# An antibody Fv against a SiaC family protein

The starting design is an antibody Fv that lies across a largely helical face of its target, a SiaC family regulatory phosphoprotein domain-containing protein from Magnetospira sp. All structures and outcomes here come from computation, and none from experiment.

Target sequence: MDHRSGEQDAMDPLRIAATKNTPEVTFDFAANRFALCGKSYPEDARSFYDPLLEKLHRHFEPSNSGDVVFDIDLTVFDSSTTRVLADLFEVLDVAGARGMTVALHWACGKGDEDLKEKGVTLAEEMTFANFTLRRKEDSAPQDGA

Starting design: VH: QVQLQESGPGLVAPSQSLSITCTVSGFSLSSNSVNWVRQPPGKGLEWLGMILSDGSTSYNSALKSRLSISKDNSKSQVFLKMNSLHTDDTARYYCARLGFIGMNYWGQGTTVTVSS VL: DIVLTQSPASLSASVGETVTITCRASGNIRLVLAWYQQKQGKSPQLLVYYASYLADGVPSRFSGSGSGTQYSLKINSLQPDDFGSYYCQHFRKNTITFGGGTKLEIK

Folding the sequences together gives this model.
């Protein structure tokens, strides 16, 4: 049976350290846990994000029936990142439509209504994946430091 | 290795029903969807419908009243039934797996001719 | 229902030329669009998925682009093996539609 293909069942974990302009990426394919954290103002959003989307496409292609958790904790991001996030939301919704249980968490600080509305707008047409706001309750204070 | 193979009647008379079986291997019907697509001679591809992993179905709205898709997970078989055949239903009928990235695996198709 | 309109319906080109085929959607399909090649007497084969990603084994002379309702398939430096029919398809949610097709004939 195809399910016994050793380590070929999942890609190695992917970790990319945050930079001034790009978020930290933590993709654990074996656990189906994925995270973006930080700021996103990449000089070329497609160069940064397309390889990540392609890895997700390959990971989801075998039509796994597992549970997926995707955490998005972006404190500031530009319009090019917004377009990529819309693509990502559609990728996650397709995964849900194909039978996976998909939890998409959108982190925003208490009282940050602008960030909240951006997430809600991105998820407006989401049907199969489960979008949830995650308020950062007693997280570090929101200062420019 | 993913494979799909269609088996159908070849020749069918107008007003009768069409039944085609898609036998799959290399993947599970309990975690994958299968689609039916037809192609009349010299014409384009027409999606007929699909059956999802959970057994729910979706159909081309123009043909919905005449179509029924079902499956047997334990036999790895998907079934297409089309009622009230007309000569315009003459086509090559394909089954295809709809994966995350699209229809990446197709059967070779089976030709059905509707003729008196 | 989303309708996909391909143009041109038919196209003749010489080996070595570059051609572009377009697919216009009647509504926003959010990049959930694939392109297929079908050679005479064969089953369709996936070329491009999510508008711009090449399927495994597809030569880099093929490329897809677009967003919203406007999508294109470009074939650089046509080879004899590229003739046949090309179809766009959306597969967003549970609704599937193929474009009408583009027949590519080699001069």
């Amino acid at each position: 049976m195809d399910h016994r293909s050793g380590e070929q069942d999942a890609m190695d974990p992917l970790r990319i350290a945050a930079t001034k302009n790009t978020p930290e990426v933590t993709f654990d394919f074996a656990a189906n846990r994925f995270a973006l954290c930080g700021k996103s103002y990449p000089e070329d959003a497609r160069s940064f994000y397309d390889p990540l989307l392609e890895k997700l496409h390959r990971h989801f292609e075998p039509s796994n029936s597992g549970d997926v958790v995707f955490d998005i904790d972006l404190t500031v991001f530009d319009s090019s990142t917004t377009r990529v996030l819309a693509d990502l939301f559609e990728v996650l919704d397709v995964a849900g439509a194909r039978g996976m249980t998909v939890a998409l968490h959108w982190a925003c600080g208490k009282g940050d209504e602008d960030l909240k509305e951006k997430g809600v707008t991105l998820a407006e047409e989401m049907t199969f994946a489960n979008f949830t706001l995650r308020r950062k309750e007693d997280s570090a204070p929101q200062d420019g430091a | 290795q993913v494979q799909l193979q269609e088996s159908g009647p070849g020749l069918v008379a107008p007003s009768q029903s069409l039944s085609i079986t898609c036998t799959v291997s290399g993947f599970s019907l309990s975690s994958n969807s299968v689609n039916w697509v037809r192609q009349p001679p010299g014409k384009g591809l027409e999606w007929l419908g699909m059956i999802l992993s959970d057994g729910s179905t979706s159909y081309n709205s123009a043909l919905k009243s005449r179509l029924s898709i079902s499956k047997d997970n334990s036999k790895s078989q998907v079934f297409l039934k089309m009622n009230s055949l007309h000569t315009d239903d003459t086509a090559r009928y394909y089954c295809a797996r709809l994966g995350f990235i699209g229809m990446n695996y197709w059967g070779q198709g089976t030709t059905v001719t509707v003729s008196s | 229902d989303i309708v996909l309109t391909q143009s041109p319906a038919s196209l003749s080109a010489s080996v070595g030329e570059t051609v572009t085929i377009t697919c216009r959607a009647s509504g926003n399909i959010r990049l959930v669009l694939a392109w297929y090649q079908q050679k005479q007497g064969k089953s369709p084969q996936l070329l491009v998925y999510y508008a711009s990603y090449l399927a495994d084994g597809v030569p880099s002379r093929f490329s897809g682009s677009g967003s919203g309702t406007q999508y294109s398939l470009k074939i650089n430096s046509l080879q004899p093996d590229d003739f046949g029919s090309y179809y766009c398809q959306h597969f967003r949610k549970n609704t599937i539609t193929f474009g009408g097709g583009t027949k590519l004939e080699i001069k």

HC and LC mark the binder's heavy and light chains, each numbered sequentially. HC F100, in CDR-H3, rests on a mostly hydrophobic patch formed by target H57, F60, V91, V94 and A95. LC tyrosines gather around target H57, while LC R30, R92 and K93 pair with acidic target E90, D93 and E125. Each variant is compared with the incumbent, the best design so far.

## HC N32Y and HC F100H

Q: HC N32, in CDR-H1, hydrogen-bonds to target S63, and HC F100 covers the hydrophobic patch. What if they become tyrosine and histidine?

A: The predicted loss is large. No reliable binding pose emerges, and the blame cannot be divided from this variant alone.

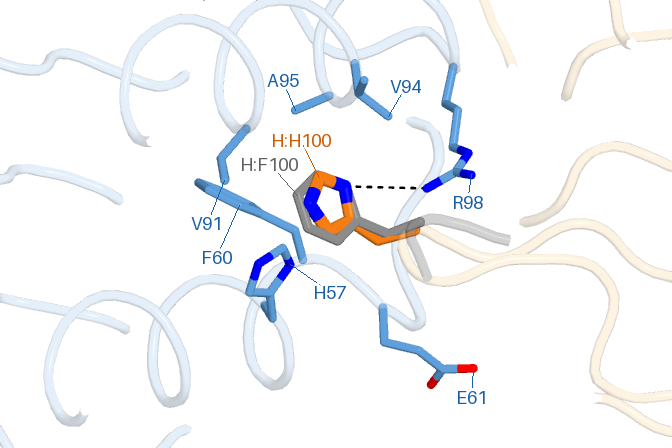
HC F100H beside target H57, F60, V91 and V94, with the old side chain gray, the new one orange and target residues blue. In every panel, a dashed line is a polar contact in that particular model; the description keeps to bonds found in a majority of the models.

## HC I101P and LC Y50F

Q: HC I101 lies against target E61, and LC Y50 against target H57. How do proline and phenylalanine fare?

A: The variant badly underperforms in silico and has no dependable pose. Proline may distort CDR-H3, though the missing hydroxyl could also matter.

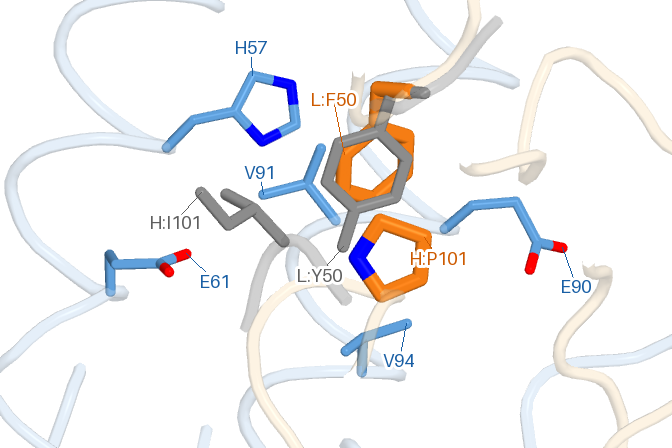
HC I101P and LC Y50F near target H57, E61 and V91.

## HC N32D and LC Y53H

Q: HC N32 bonds to target S63. LC Y53, in CDR-L2, hydrogen-bonds to target D50 and leans on E54 and H57. Can aspartate and histidine stand in?

A: The predicted effect is strongly negative, and the placement is uncertain. Histidine may be too short to reach target D50, but its effect is not isolated.

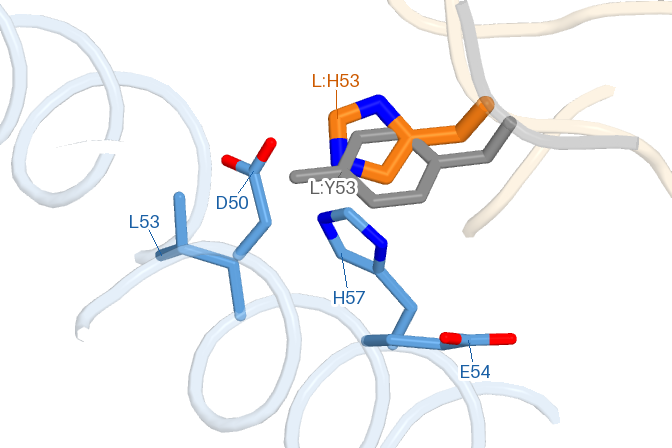
LC Y53H, overlaid on the earlier pose, with target D50, E54 and H57.

## HC I101R

Q: HC I101 touches acidic target E61. What does arginine do here?

A: It is far inferior by the score, with no trustworthy pose. A salt bridge is conceivable, but the site may lack room for a long, charged side chain.

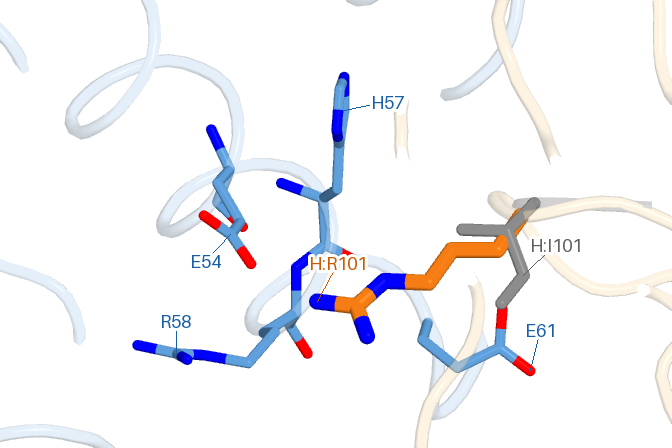
HC I101R, overlaid on the earlier pose, with target H57, R58 and E61.

## HC F100H

Q: What if HC F100, on the hydrophobic patch, becomes histidine with nothing else altered?

A: A large predicted loss follows, and the complex cannot be modelled reliably. The smaller, more polar ring may hold the patch too loosely in this background.

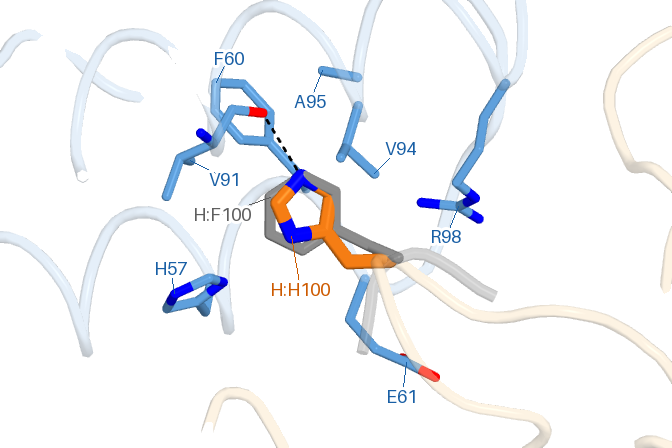
HC F100H among target H57, F60, V91, V94 and A95.

## HC L98Y and LC Y53R

Q: HC L98 rests on target R98, and LC Y53 meets target D50, E54 and H57. Do tyrosine and arginine suit these places?

A: Together they underperform severely in silico, leaving the pose unresolved. Crowding in CDR-H3 and the loss of the LC ring are both possible causes.

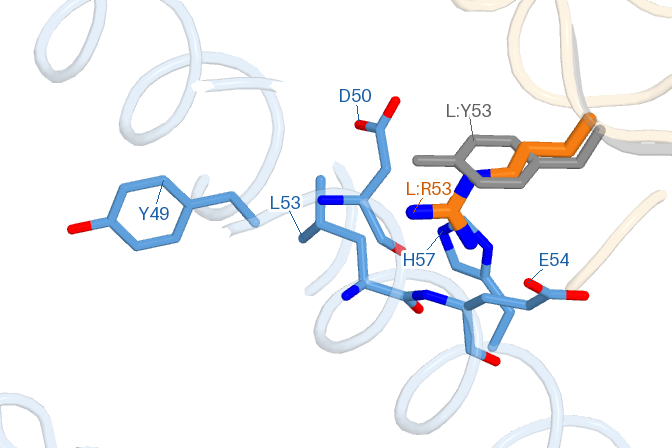
LC Y53R, overlaid on the earlier pose, with target D50, E54 and H57.

## HC S31N and LC Y53T

Q: HC S31 grazes target S63 and R98, while LC Y53 bonds to target D50. What follows with asparagine and threonine?

A: The predicted effect is sharply negative, without a credible pose. Every variant replacing LC Y53 has lost, which suggests its ring and reach matter, although each carries a second change.

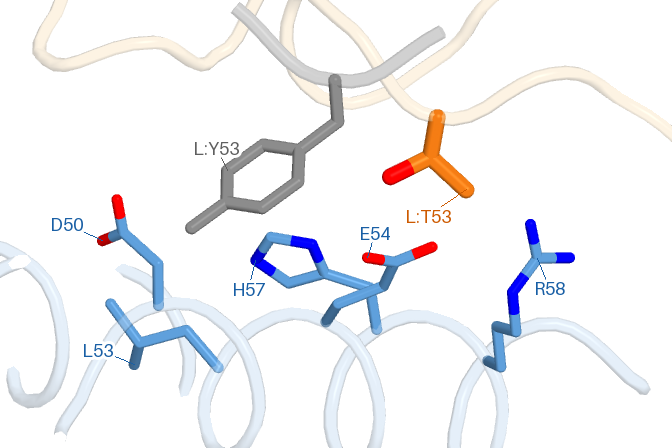
LC Y53T beside target D50, L53, E54 and H57.

## HC S53H and HC F100H

Q: HC S53, in CDR-H2, brushes target R98 and G99, and HC F100 occupies the hydrophobic patch. What if both become histidine?

A: This variant outperforms the start in silico and becomes the incumbent. HC H53 settles against target G99, HC H100 keeps the phenylalanine's contacts, and LC R92 adds packing on target E90.

Since HC F100H alone loses, HC S53H makes the difference, perhaps by supplying a second foothold. Whether histidine beats phenylalanine at HC 100 in this setting is untested.

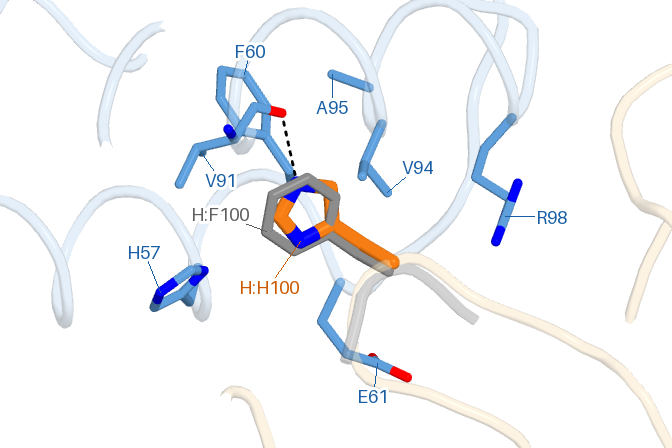
HC F100H with target H57, F60, V91, V94 and A95.

## HC N32Y

Q: HC N32 now only skims target S63. How does tyrosine do on its own?

A: The predicted loss is large, and no convincing pose forms. The ring may not fit the loop as it stands.

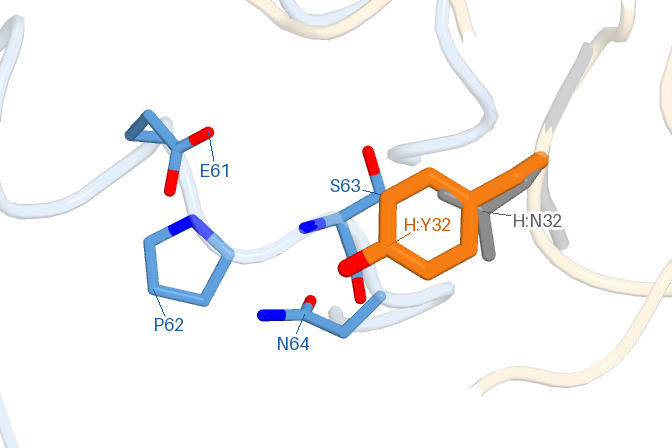
HC N32Y, overlaid on the earlier pose, with target E61, P62, S63 and N64.

## LC L54F

Q: LC L54 has marginal contact with target R58. Does phenylalanine matter here?

A: The variant is much inferior by the score. The ring is just as peripheral, yet LC R92 stops packing on target E90, and LC K93 loses its bonds to target D93 and the E125 backbone. Local contacts do not explain these distant effects.

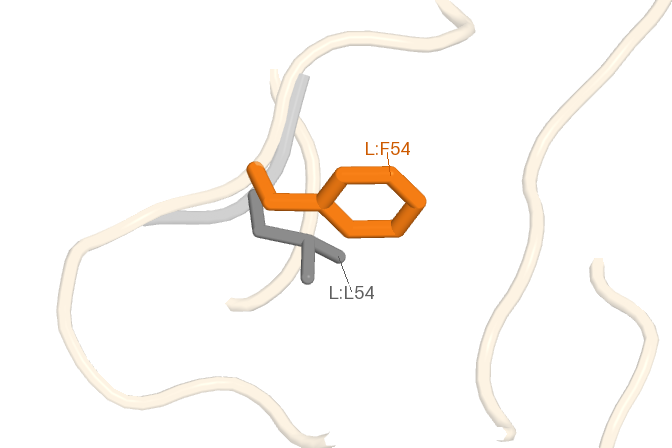
LC L54F, with no target residue near enough to draw.

## HC L98W and HC I101P

Q: HC L98 and HC I101 lie against target R98 and E61, respectively. What comes of tryptophan and proline?

A: The predicted effect is heavily negative, and the pose is unreliable. Added bulk or a constrained backbone could each reshape CDR-H3.

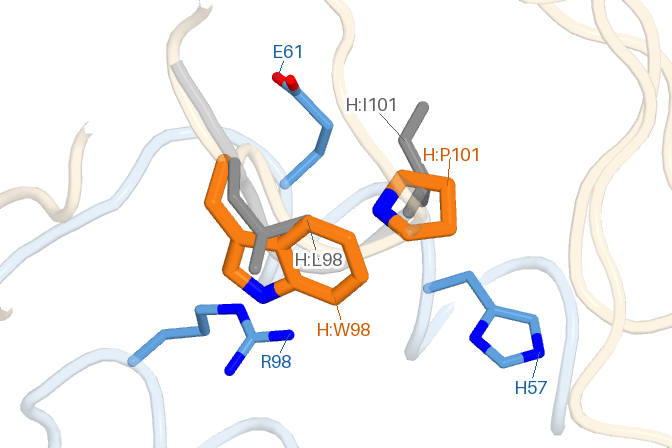
HC L98W and HC I101P, overlaid on the earlier pose, with target H57, E61 and R98.

## HC G99F

Q: HC G99 lightly contacts target S63 and R98. What happens when it gains a phenyl ring?

A: It underperforms by a wide margin in silico, with no settled pose. The loop may depend on glycine's small size or backbone freedom.

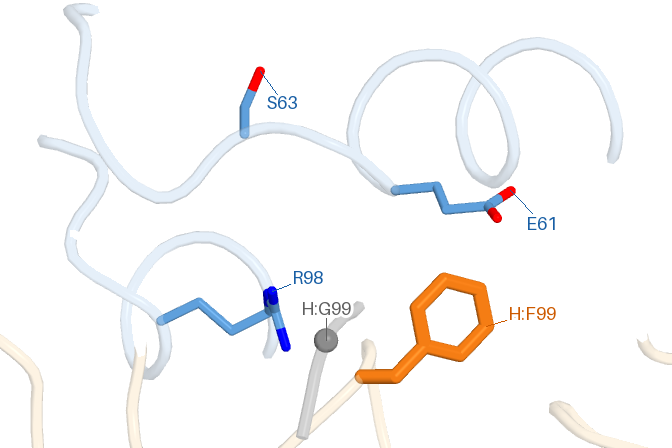
HC G99F near target E61, S63 and R98.

## HC L98V and LC L54Q

Q: HC L98 rests on target R98, and LC L54 grazes target R58. How do valine and glutamine compare?

A: They bring a large predicted loss, though both keep those contacts. HC S33, L52 and H53 gain contacts with target N64, R98 and S65, respectively. However, HC I101 leaves target E61, and LC R92 loses its salt bridge and packing with target E90. The Fv may have shifted toward a poorer fit.

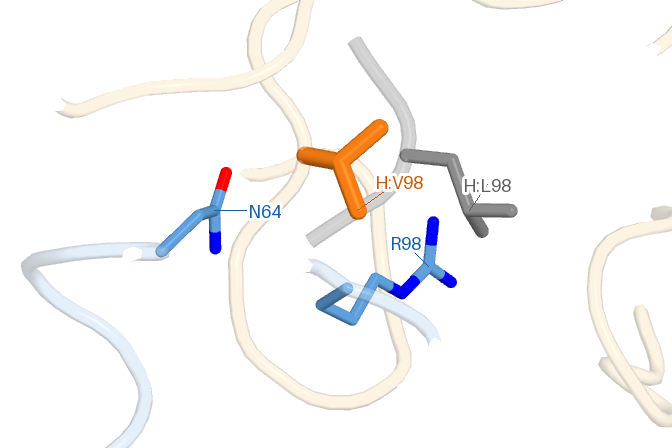
HC L98V with target N64 and R98.

## HC N32D and HC L98E

Q: HC N32 skims target S63, and HC L98 lies on basic target R98. What do two acids do?

A: The pair is far inferior by the score and yields no reliable pose. Glutamate could in principle pair with arginine, but negative charge may be unwelcome near target E61.

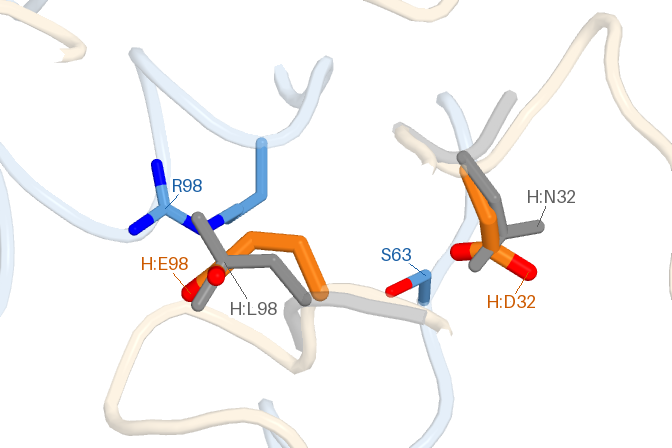
HC N32D and HC L98E, overlaid on the earlier pose, with target S63 and R98.

## LC L31R

Q: LC L31, in CDR-L1, scarcely reaches target D87. What does arginine make of this position?

A: The predicted effect is positive, and the change joins the incumbent. LC R31 forms a salt bridge with target D87, and LC Y50 gains packing on target V91. The new charge pair probably outweighs repulsion from nearby target R46.

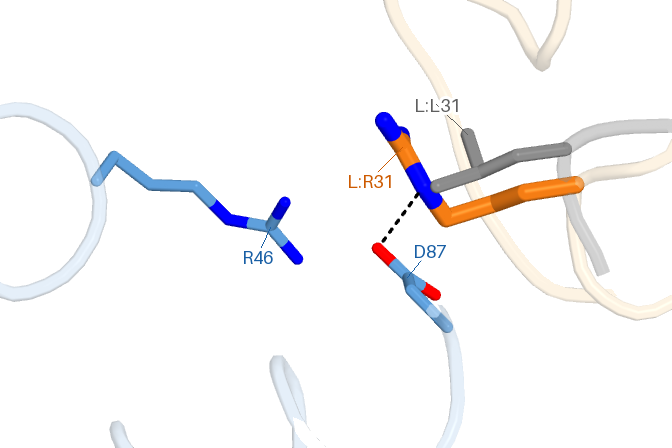
LC L31R with target R46 and D87.

## HC N32Y and HC S33G

Q: In this incumbent, HC N32 hydrogen-bonds to target N64, and HC S33 brushes target R98. What about tyrosine followed by glycine?

A: The result is a predicted gain, and both changes carry forward. HC Y32 lies on target E61 and P62, while HC G33 makes no lasting contact. HC S31 now bonds to target N64 and the S63 backbone, and HC L52 meets target R98. In exchange, HC R97 and N104 lose their bonds to target E61, and HC G99 its bond to target R98.

Glycine may let the loop accommodate a tyrosine that lost on its own. However, LC R31 has also arrived since then, so the cause is not isolated.

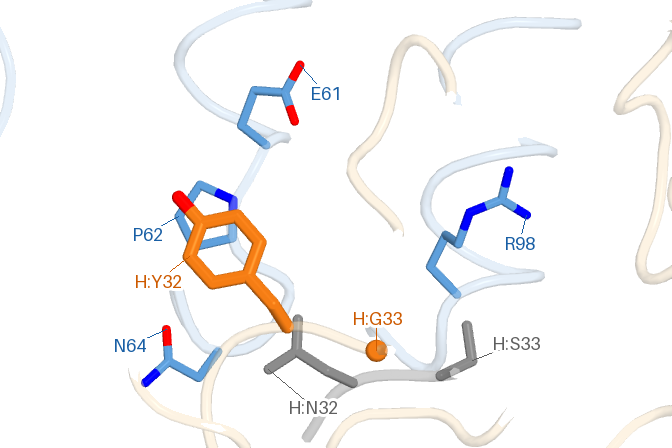
HC N32Y and HC S33G with target E61, P62, N64 and R98.

## HC S30D and HC L52F

Q: HC S30 just reaches target N64, and HC L52 rests on target R98. How do aspartate and phenylalanine perform?

A: They underperform greatly in silico. HC D30 finds no stable partner, and HC F52 stays on target R98. HC L98 trades packing on that arginine for a backbone hydrogen bond, and HC H100 gains hydrogen bonds to target H57 and the V91 backbone. Meanwhile, the salt bridges from LC R92 to target E90 and LC K93 to target D93 break, which may cost more than the new bonds return.

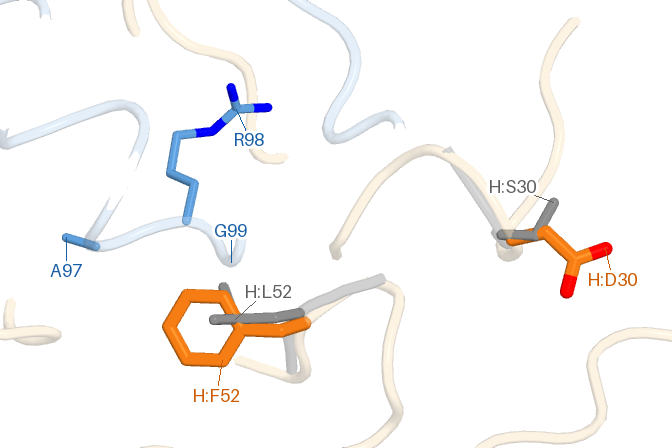
HC S30D and HC L52F, with target A97, R98 and G99.

## What this target wants from a binder

The best design carries HC N32Y, S33G, S53H and F100H, plus LC L31R. It is far superior to the start by the score, and its interface is predicted with confidence.

Final design: VH: QVQLQESGPGLVAPSQSLSITCTVSGFSLSSYGVNWVRQPPGKGLEWLGMILHDGSTSYNSALKSRLSISKDNSKSQVFLKMNSLHTDDTARYYCARLGHIGMNYWGQGTTVTVSS VL: DIVLTQSPASLSASVGETVTITCRASGNIRRVLAWYQQKQGKSPQLLVYYASYLADGVPSRFSGSGSGTQYSLKINSLQPDDFGSYYCQHFRKNTITFGGGTKLEIK

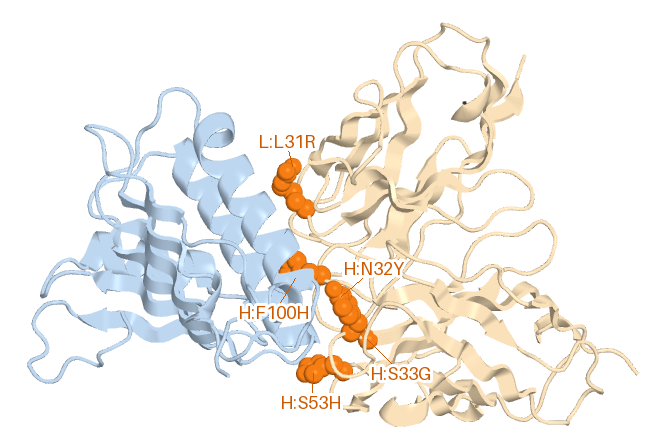
The final complex, with the target pale blue, the binder pale orange and changed side chains as orange spheres.

The predictions favor a ring at HC 100 over the patch around target F60, V91 and V94, with histidine succeeding only alongside HC H53 near target R98 and G99. They favor keeping HC L98, G99 and I101, and placing tyrosine at HC 32 against target E61 and P62, in company with HC G33.

On the light chain, they favor tyrosines at LC 49, 50 and 53 around target H57, and basic side chains at LC 30, 31, 92 and 93 facing target D87, E90, D93 and E125.

They disfavor added bulk or proline in CDR-H3, acids in the HC loops and replacement of LC Y53 or L54, though much of that evidence comes from paired changes. Above all, they favor preserving the CDR-L3 salt bridges, since every losing variant with a readable pose gives up part of that network.